Engineer: The target is a bacterial nitroreductase family protein, possibly one domain of it.

Target sequence: MSKEDIKKQIRTAFDHRVAVRVYNDQEISHDDMDFILDTAWLSPSSIGLEAWRFVVLDRKQIEKLRDELKAVAWGAQYQLDTASHFVLLIAEKNARYDSESVKNSLIRRGLGEGDALNSRLATYESFQKNDMKMADNPRALFDWTAKQTYIALGNMMTTASMLGIDSCPIEGFNYEKVNSILANAGIINPDNEGIASMVSFGYRLRDPKHPRSRKPREEVITWLD

Starting minibinder, 90 residues: RRRRTPAEQDEARRRFFLLLRKDDNPSDPAVLAGATPAQQRFVEDALREIDEEEELNGSNDAFSPAPPPERDYTEEDDELADAFAEFVNR

Backbone model:
Amino acid sequence: MSKEDIKKQIRTAFDHRVAVRVYNDQEISHDDMDFILDTAWLSPSSIGLEAWRFVVLDRKQIEKLRDELKAVAWGAQYQLDTASHFVLLIAEKNARYDSESVKNSLIRRGLGEGDALNSRLATYESFQKNDMKMADNPRALFDWTAKQTYIALGNMMTTASMLGIDSCPIEGFNYEKVNSILANAGIINPDNEGIASMVSFGYRLRDPKHPRSRKPREEVITWLD
Amino acid sequence: RRRRTPAEQDEARRRFFLLLRKDDNPSDPAVLAGATPAQQRFVEDALREIDEEEELNGSNDAFSPAPPPERDYTEEDDELADAFAEFVNR
Repeated sequence: MSKEDIKKQIRTAFDHRVAVRVYNDQEISHDDMDFILDTAWLSPSSIGLEAWRFVVLDRKQIEKLRDELKAVAWGAQYQLDTASHFVLLIAEKNARYDSESVKNSLIRRGLGEGDALNSRLATYESFQKNDMKMADNPRALFDWTAKQTYIALGNMMTTASMLGIDSCPIEGFNYEKVNSILANAGIINPDNEGIASMVSFGYRLRDPKHPRSRKPREEVITWLD
Repeated sequence: RRRRTPAEQDEARRRFFLLLRKDDNPSDPAVLAGATPAQQRFVEDALREIDEEEELNGSNDAFSPAPPPERDYTEEDDELADAFAEFVNR
């Protein structure tokens, strides 16, 4: 396949992809949904921390949570009613340089014990304290891990669109109340995790009636040449 | 039950959306072959709500937090939902 053929395929996917809120009754196959999820798993994250989990709900699992979620998620009303799948993007809280999460990440990456590990932890301490200025701000630490999940979100939506599967990212909900619902359902440990966002997947009920609107390209993209 | 709750009205509309197959066009009159005027009216109302949502958010490709308009269901809405339930069971 030529580079130009690949570019055409990607452009077609981006031309087709819109935030679809109402889906028909067709379900995404397990294999296709697994493939989409692989792109979240393989996404990069800051310092390679991977401080995320992706929780997948098919229609049966959506039904169990639908009424509770609809009460607090104005941005997901039609999606909760009609989507084939939901993915909950969960981020770790308190991923501070001295946490077990950061230490275990370095051990998993093969640094071992002793001076190499301690040197890297000192680098991360300086990063969080001096460069990002977030080490003593739990909200900033969560926002840092939560924004890493948006890399995975973009990869999933792009991959889905290339497979002819529609999606909608979702932020329109009360975060504290969603966390309570998920904790009560046993989906998250609220001491260590929180909801970052959601995304619905399915096949559109119909094509959008209006083309997308975008800022002029030259207002968004500047070449310094 | 004489009056549906808002949740029951939403459920009736949800069942319409889930009735449609991948290849169905909800604007195609053949999808509603044999439907009475009341049954067609229920479908038109459901499609109008989707159109209103799409105009608010879809053309900008936004996942805006703007809530959908609250729906004030009437006794006529109950009658239309009853008529559509008969269509589904024909």

What is the site like?

Analyst: It is mostly loops and helices, including the target's Arg21, Tyr78 and Arg206. All structures and binding effects here are computed predictions rather than measurements.

Engineer: What does mutating the binder's glutamate 49 to isoleucine do?

Analyst: The starting design has no reliable placement on the target, so this second-helix glutamate has no assignable contacts. Predicted binding is unchanged, and the mutation is not kept. Ile49 only grazes target Tyr78, probably too lightly to matter.

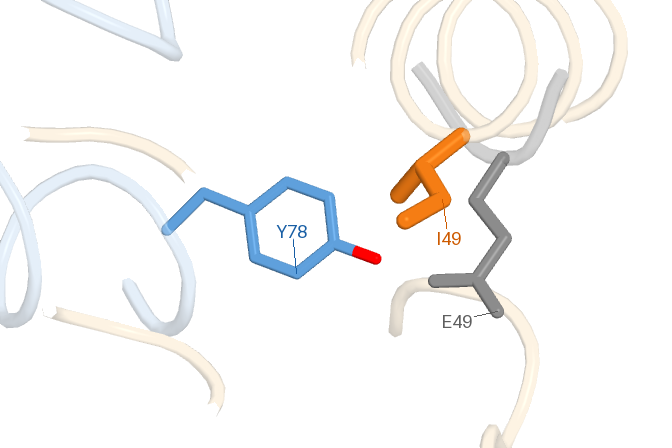
Glutamate 49 to isoleucine beside target Tyr78, with the old side chain gray, the new one orange and target residues blue. The close-ups each come from a single predicted structure, whose polar contacts are dashed; the text follows the consensus of the predictions, so the two can differ.

Engineer: And asparagine 57 to serine, in the same helix?

Analyst: Its original contacts are equally uncertain. The mutant is predicted to bind worse than the start. It also lacks a dependable placement, so contacts cannot say why.

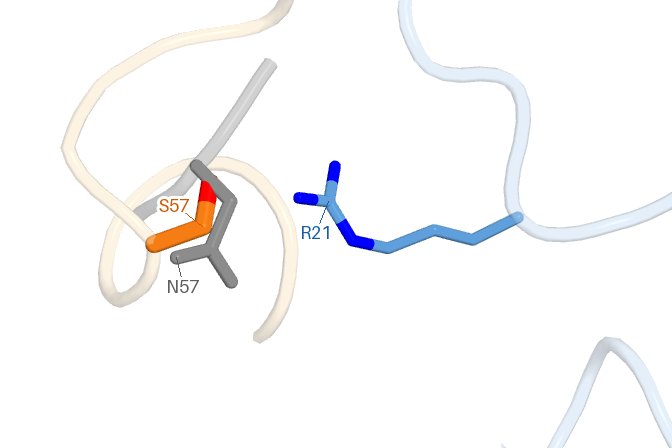
Asparagine 57 to serine, with target Arg21.

Engineer: What about aspartate 61 to glutamate?

Analyst: This loop residue has no defined partners in the starting design either. Predicted binding is reduced. Glutamate keeps the charge and adds length, but the binding geometry remains too uncertain for an explanation.

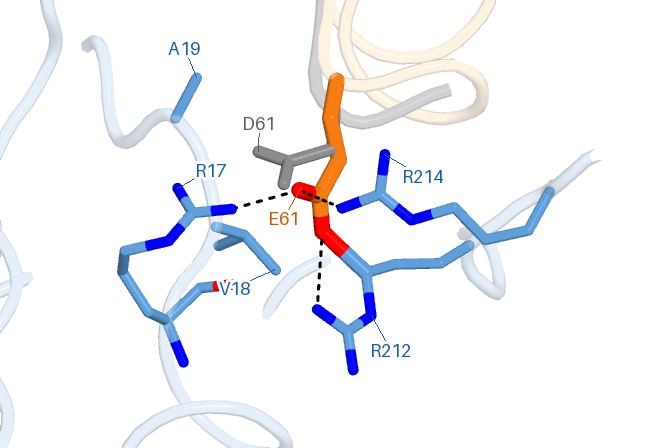
Aspartate 61 to glutamate, with target Arg17, Arg212 and Arg214.

Engineer: Suppose we combine aspartate 24 to alanine, serine 59 to glycine and proline 65 to phenylalanine?

Analyst: All three lie in loops, again without established contacts. Together they are predicted to boost binding greatly, making this the best design so far. The new contacts are faint: Ala24 brushes target Leu205, Gly59 target Arg21, and Phe65 target Trp74, Gly75 and Gly172. Removing a charge and freeing the backbone may let the loops settle, though no single mutation can be credited.

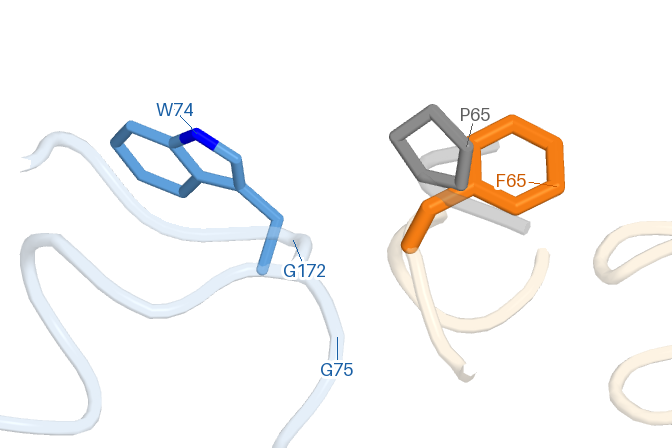
Proline 65 to phenylalanine, with target Trp74, Gly75 and Gly172.

Engineer: On that design, what of aspartate 10 to serine, arginine 21 to glutamine and glutamate 53 to isoleucine?

Analyst: In the first helix, Asp10 forms a salt bridge with target Lys70, while binder Arg21 rests against target Asn24, Asp25 and Thr82, near the similarly charged Arg59. In the second, Glu53 pairs with target Arg21 and lies against Tyr78. The combination is predicted to be tolerated, without gain, and is not kept. Ser10 hydrogen-bonds to Lys70, Gln21 keeps the packing and adds hydrogen bonds to the target backbone, and Ile53 touches both of glutamate's partners. These contacts may offset the lost salt bridges.

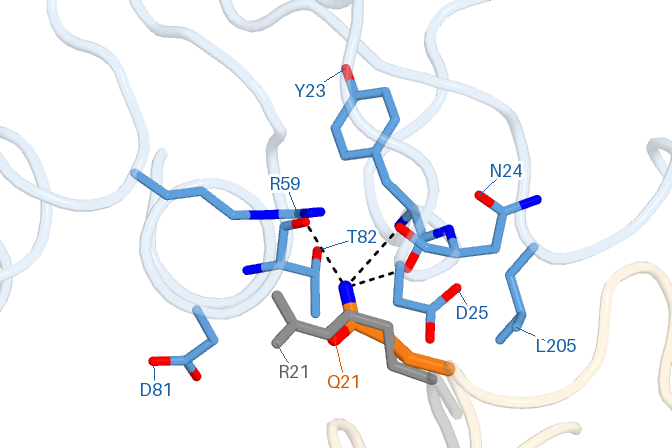
Binder arginine 21 to glutamine, with target Tyr23, Asn24, Asp25 and Thr82.

Engineer: How does glutamate 49 to glutamine fare?

Analyst: Glu49 now lies against target Tyr78 and hydrogen-bonds to it. The mutation is predicted to weaken binding. Gln49 scarcely reaches the tyrosine, and binder Asp10 loses its salt bridge to target Lys70, so the cost may come from a wider rearrangement.

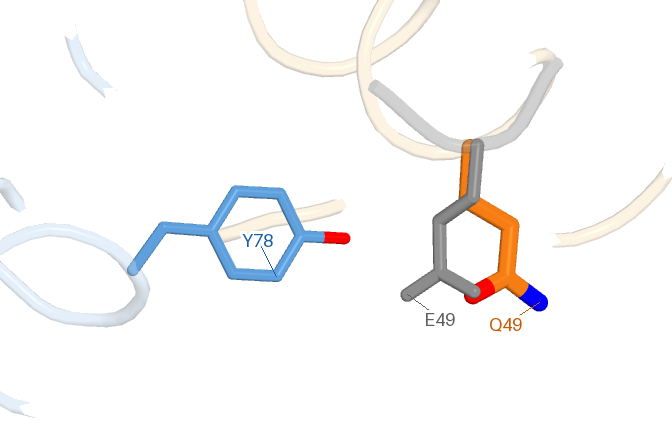
Glutamate 49 to glutamine, with target Tyr78.

Engineer: And glutamate 49 to tyrosine with glutamate 53 to methionine?

Analyst: Both glutamates contact target Tyr78, and Glu53 also pairs with target Arg21. Predicted binding is about unchanged, so the glutamates stay. Tyr49 only skims Tyr78, while Met53 lies against both target residues. Nonpolar packing may compensate, and the hydrogen bond from position 49 seems dispensable here.

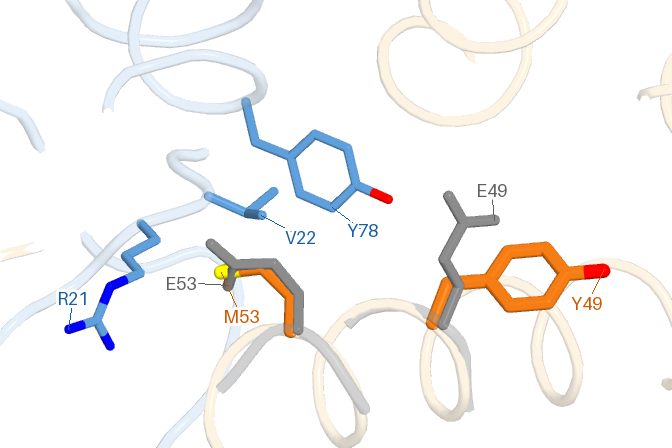
Glutamate 53 to methionine and glutamate 49 to tyrosine, with target Arg21, Val22 and Tyr78.

Engineer: What about aspartate 10 to methionine, phenylalanine 17 to asparagine and serine 64 to glutamine?

Analyst: Asp10 pairs with target Lys70, and first-helix Phe17 leans on target Tyr78. Loop residue Ser64 hydrogen-bonds to target Arg21, Gln79 and nearby backbone. This mutant is predicted to bind worse. Met10 merely touches Lys70, Asn17 keeps the tyrosine contact and hydrogen-bonds to target Asp81, and Gln64 retains serine's hydrogen bonds. The lost charge, lost aromatic ring or extra loop bulk could each be responsible.

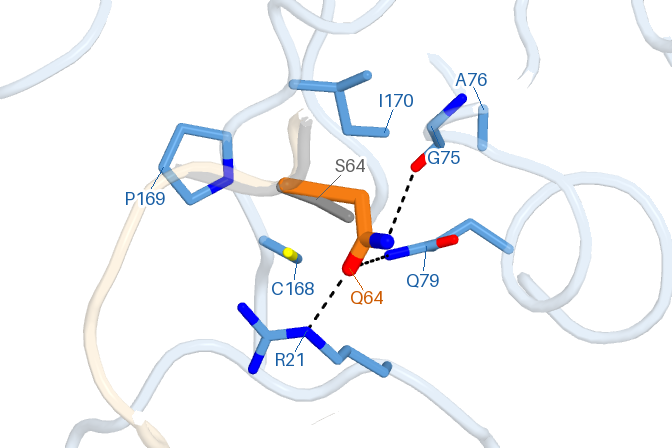
Serine 64 to glutamine, with target Arg21, Gly75, Gln79 and Ile170.

Engineer: What happens with alanine 24 to proline?

Analyst: Ala24 makes only glancing contact with target Leu205. Predicted binding is greatly improved, and this becomes the best design so far. Pro24 lightly touches target Asn24 and Leu205, and binder Asp61 gains a hydrogen bond to the backbone of target Ala19. That hardly explains so large an effect. Proline's ring may hold the loop in a shape suited to binding.

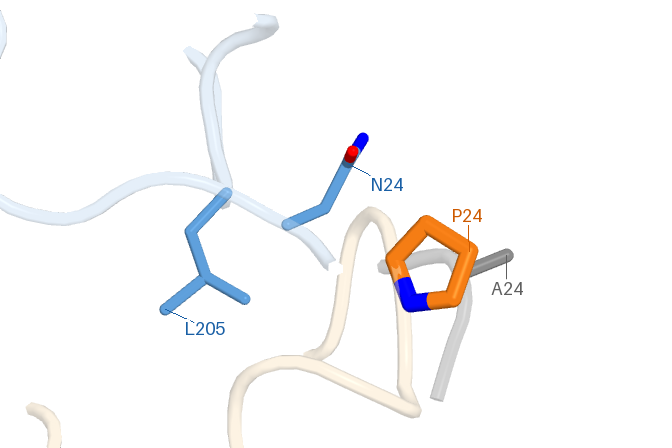
Alanine 24 to proline, with target Asn24 and Leu205.

Engineer: With Pro24 in place, how about glutamate 49 to methionine and aspartate 51 to threonine?

Analyst: Glu49 hydrogen-bonds to target Tyr78, and Asp51, on the same helix, forms salt bridges with target Arg206 and Lys209. The pair is predicted to be severely damaging. Met49 finds no lasting partner, Thr51 meets target His210, and the binder shifts. Losing an acid beside two basic residues is a plausible cause, but the two mutations are not separated.

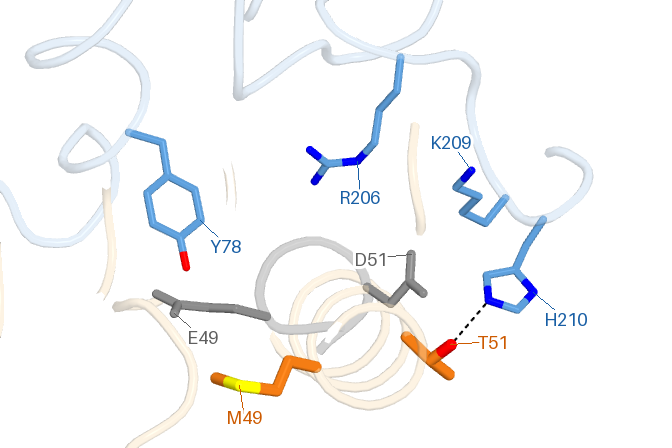
Aspartate 51 to threonine and glutamate 49 to methionine, with target Tyr78, Arg206, Lys209 and His210.

Engineer: And alanine 66 to tyrosine?

Analyst: This loop alanine just brushes target Trp74 and Gly75. The mutation is predicted to diminish binding. Tyr66 engages them no further, while binder residues 61, 62 and 64 lose hydrogen bonds to target Ala19 or Arg21. The large ring may disturb the loop.

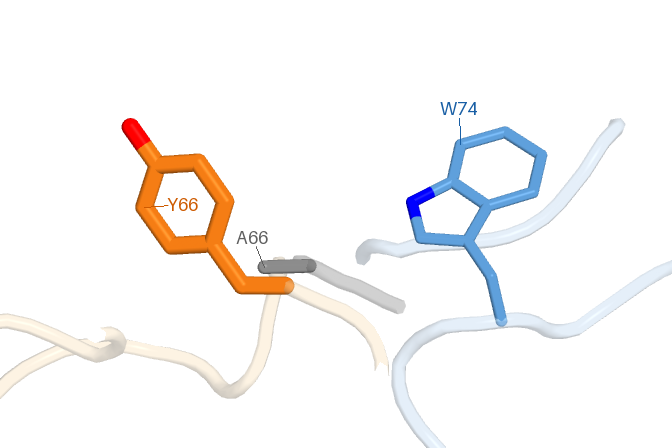
Alanine 66 to tyrosine, with target Trp74.

Engineer: What of arginine 14 to glutamate, glutamate 54 to aspartate and alanine 66 to leucine?

Analyst: First-helix Arg14 forms salt bridges with target Glu63 and Asp81, second-helix Glu54 pairs with target Arg206, and Ala66 grazes target Trp74 and Gly75. Predicted binding is sharply reduced. Glu14 loses both bridges and sits near target Asp67, and binder Asp10 loses target Lys70. Asp54 pairs with target Arg21 and Arg206, while Leu66 adds little. Charge repulsion at position 14 is the likeliest cause, though it is not isolated.

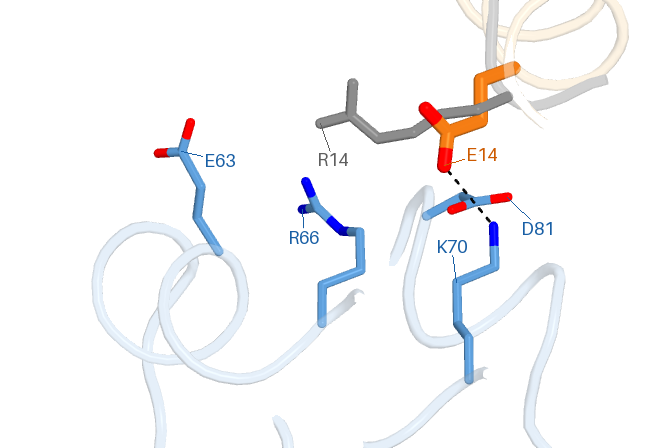
Arginine 14 to glutamate, with target Glu63, Arg66, Lys70 and Asp81.

Engineer: How do aspartate 23 to valine and glutamate 53 to aspartate fare?

Analyst: Loop residue Asp23 hardly touches target Leu205, while Glu53 lies against target Arg21 and Tyr78, bridging to the arginine. The pair is predicted to be advantageous and joins the best design so far. Val23 stays peripheral, Asp53 keeps the salt bridge and tyrosine contact, and binder Lys22 gains a salt bridge with target Asp25. Removing the neighboring acid may free that lysine, but either mutation could supply the gain.

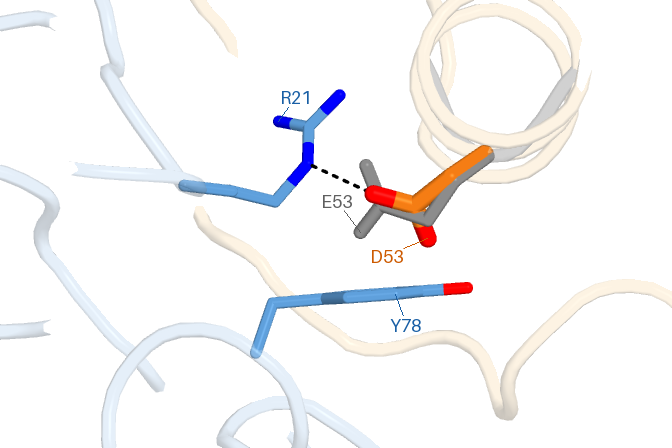
Glutamate 53 to aspartate, with target Arg21 and Tyr78.

Engineer: And aspartate 10 to threonine with phenylalanine 63 to glutamate?

Analyst: Asp10 pairs with target Lys70, and loop residue Phe63 nestles against target Tyr150, Leu153, Pro169 and Glu171. The mutant is predicted to bind worse. Thr10 touches Lys70 without a salt bridge. Glu63 hydrogen-bonds to target Tyr150 and Ser197, but loses Leu153 and puts negative charge beside Glu171. This largely nonpolar patch probably prefers a ring, although position 10 may contribute.

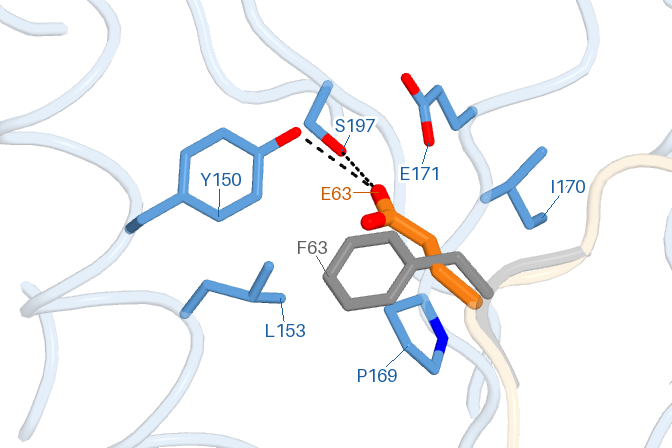
Phenylalanine 63 to glutamate, with target Tyr150, Leu153, Pro169, Glu171 and Ser197.

Engineer: What does glutamate 54 to isoleucine do?

Analyst: Glu54 forms a salt bridge with target Arg206. Predicted binding is essentially unchanged, so glutamate stays. Ile54 only skims target Arg21 and Arg206, but binder Leu47 now rests on Arg206, perhaps compensating.

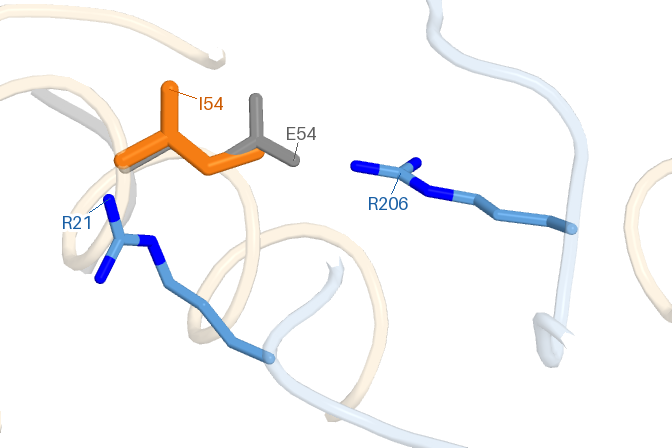
Glutamate 54 to isoleucine, with target Arg21 and Arg206.

Engineer: Which design ranks highest overall?

Analyst: The one carrying Val23, Pro24, Asp53, Gly59 and Phe65. It is predicted to bind far better than the start, with a confidently modelled interface.

Its sequence: RRRRTPAEQDEARRRFFLLLRKVPNPSDPAVLAGATPAQQRFVEDALREIDEDEELNGGNDAFSFAPPPERDYTEEDDELADAFAEFVNR

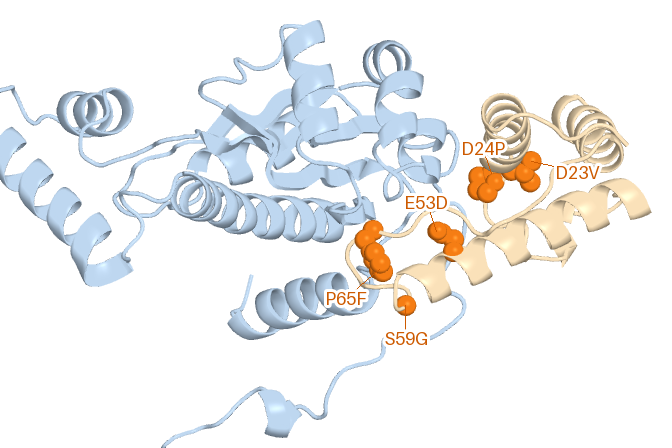
The whole final complex, with the target pale blue, the binder pale orange and side chains that differ from the start as orange spheres.

Engineer: What does this target want from a binder?

Analyst: The predictions favor matched charges: a basic residue at binder position 14 facing target Glu63 and Asp81, an acid at 51 facing target Arg206 and Lys209, and aspartate at 61 among target Arg17, Arg212 and Arg214. They also favor aromatic rings at 17, against target Tyr78, and 63, against target Tyr150 and Leu153, with a small hydrogen-bonding residue at 64. Most of that evidence comes from combined mutations.

Loop shape appears important too, most clearly with proline at binder position 24, while 53 and 54 can accept nonpolar side chains. The predictions argue against glutamine at 49, serine at 57, glutamate at 61 and bulk at 66, and probably against acids at 14 or 63, where the target already carries negative charge.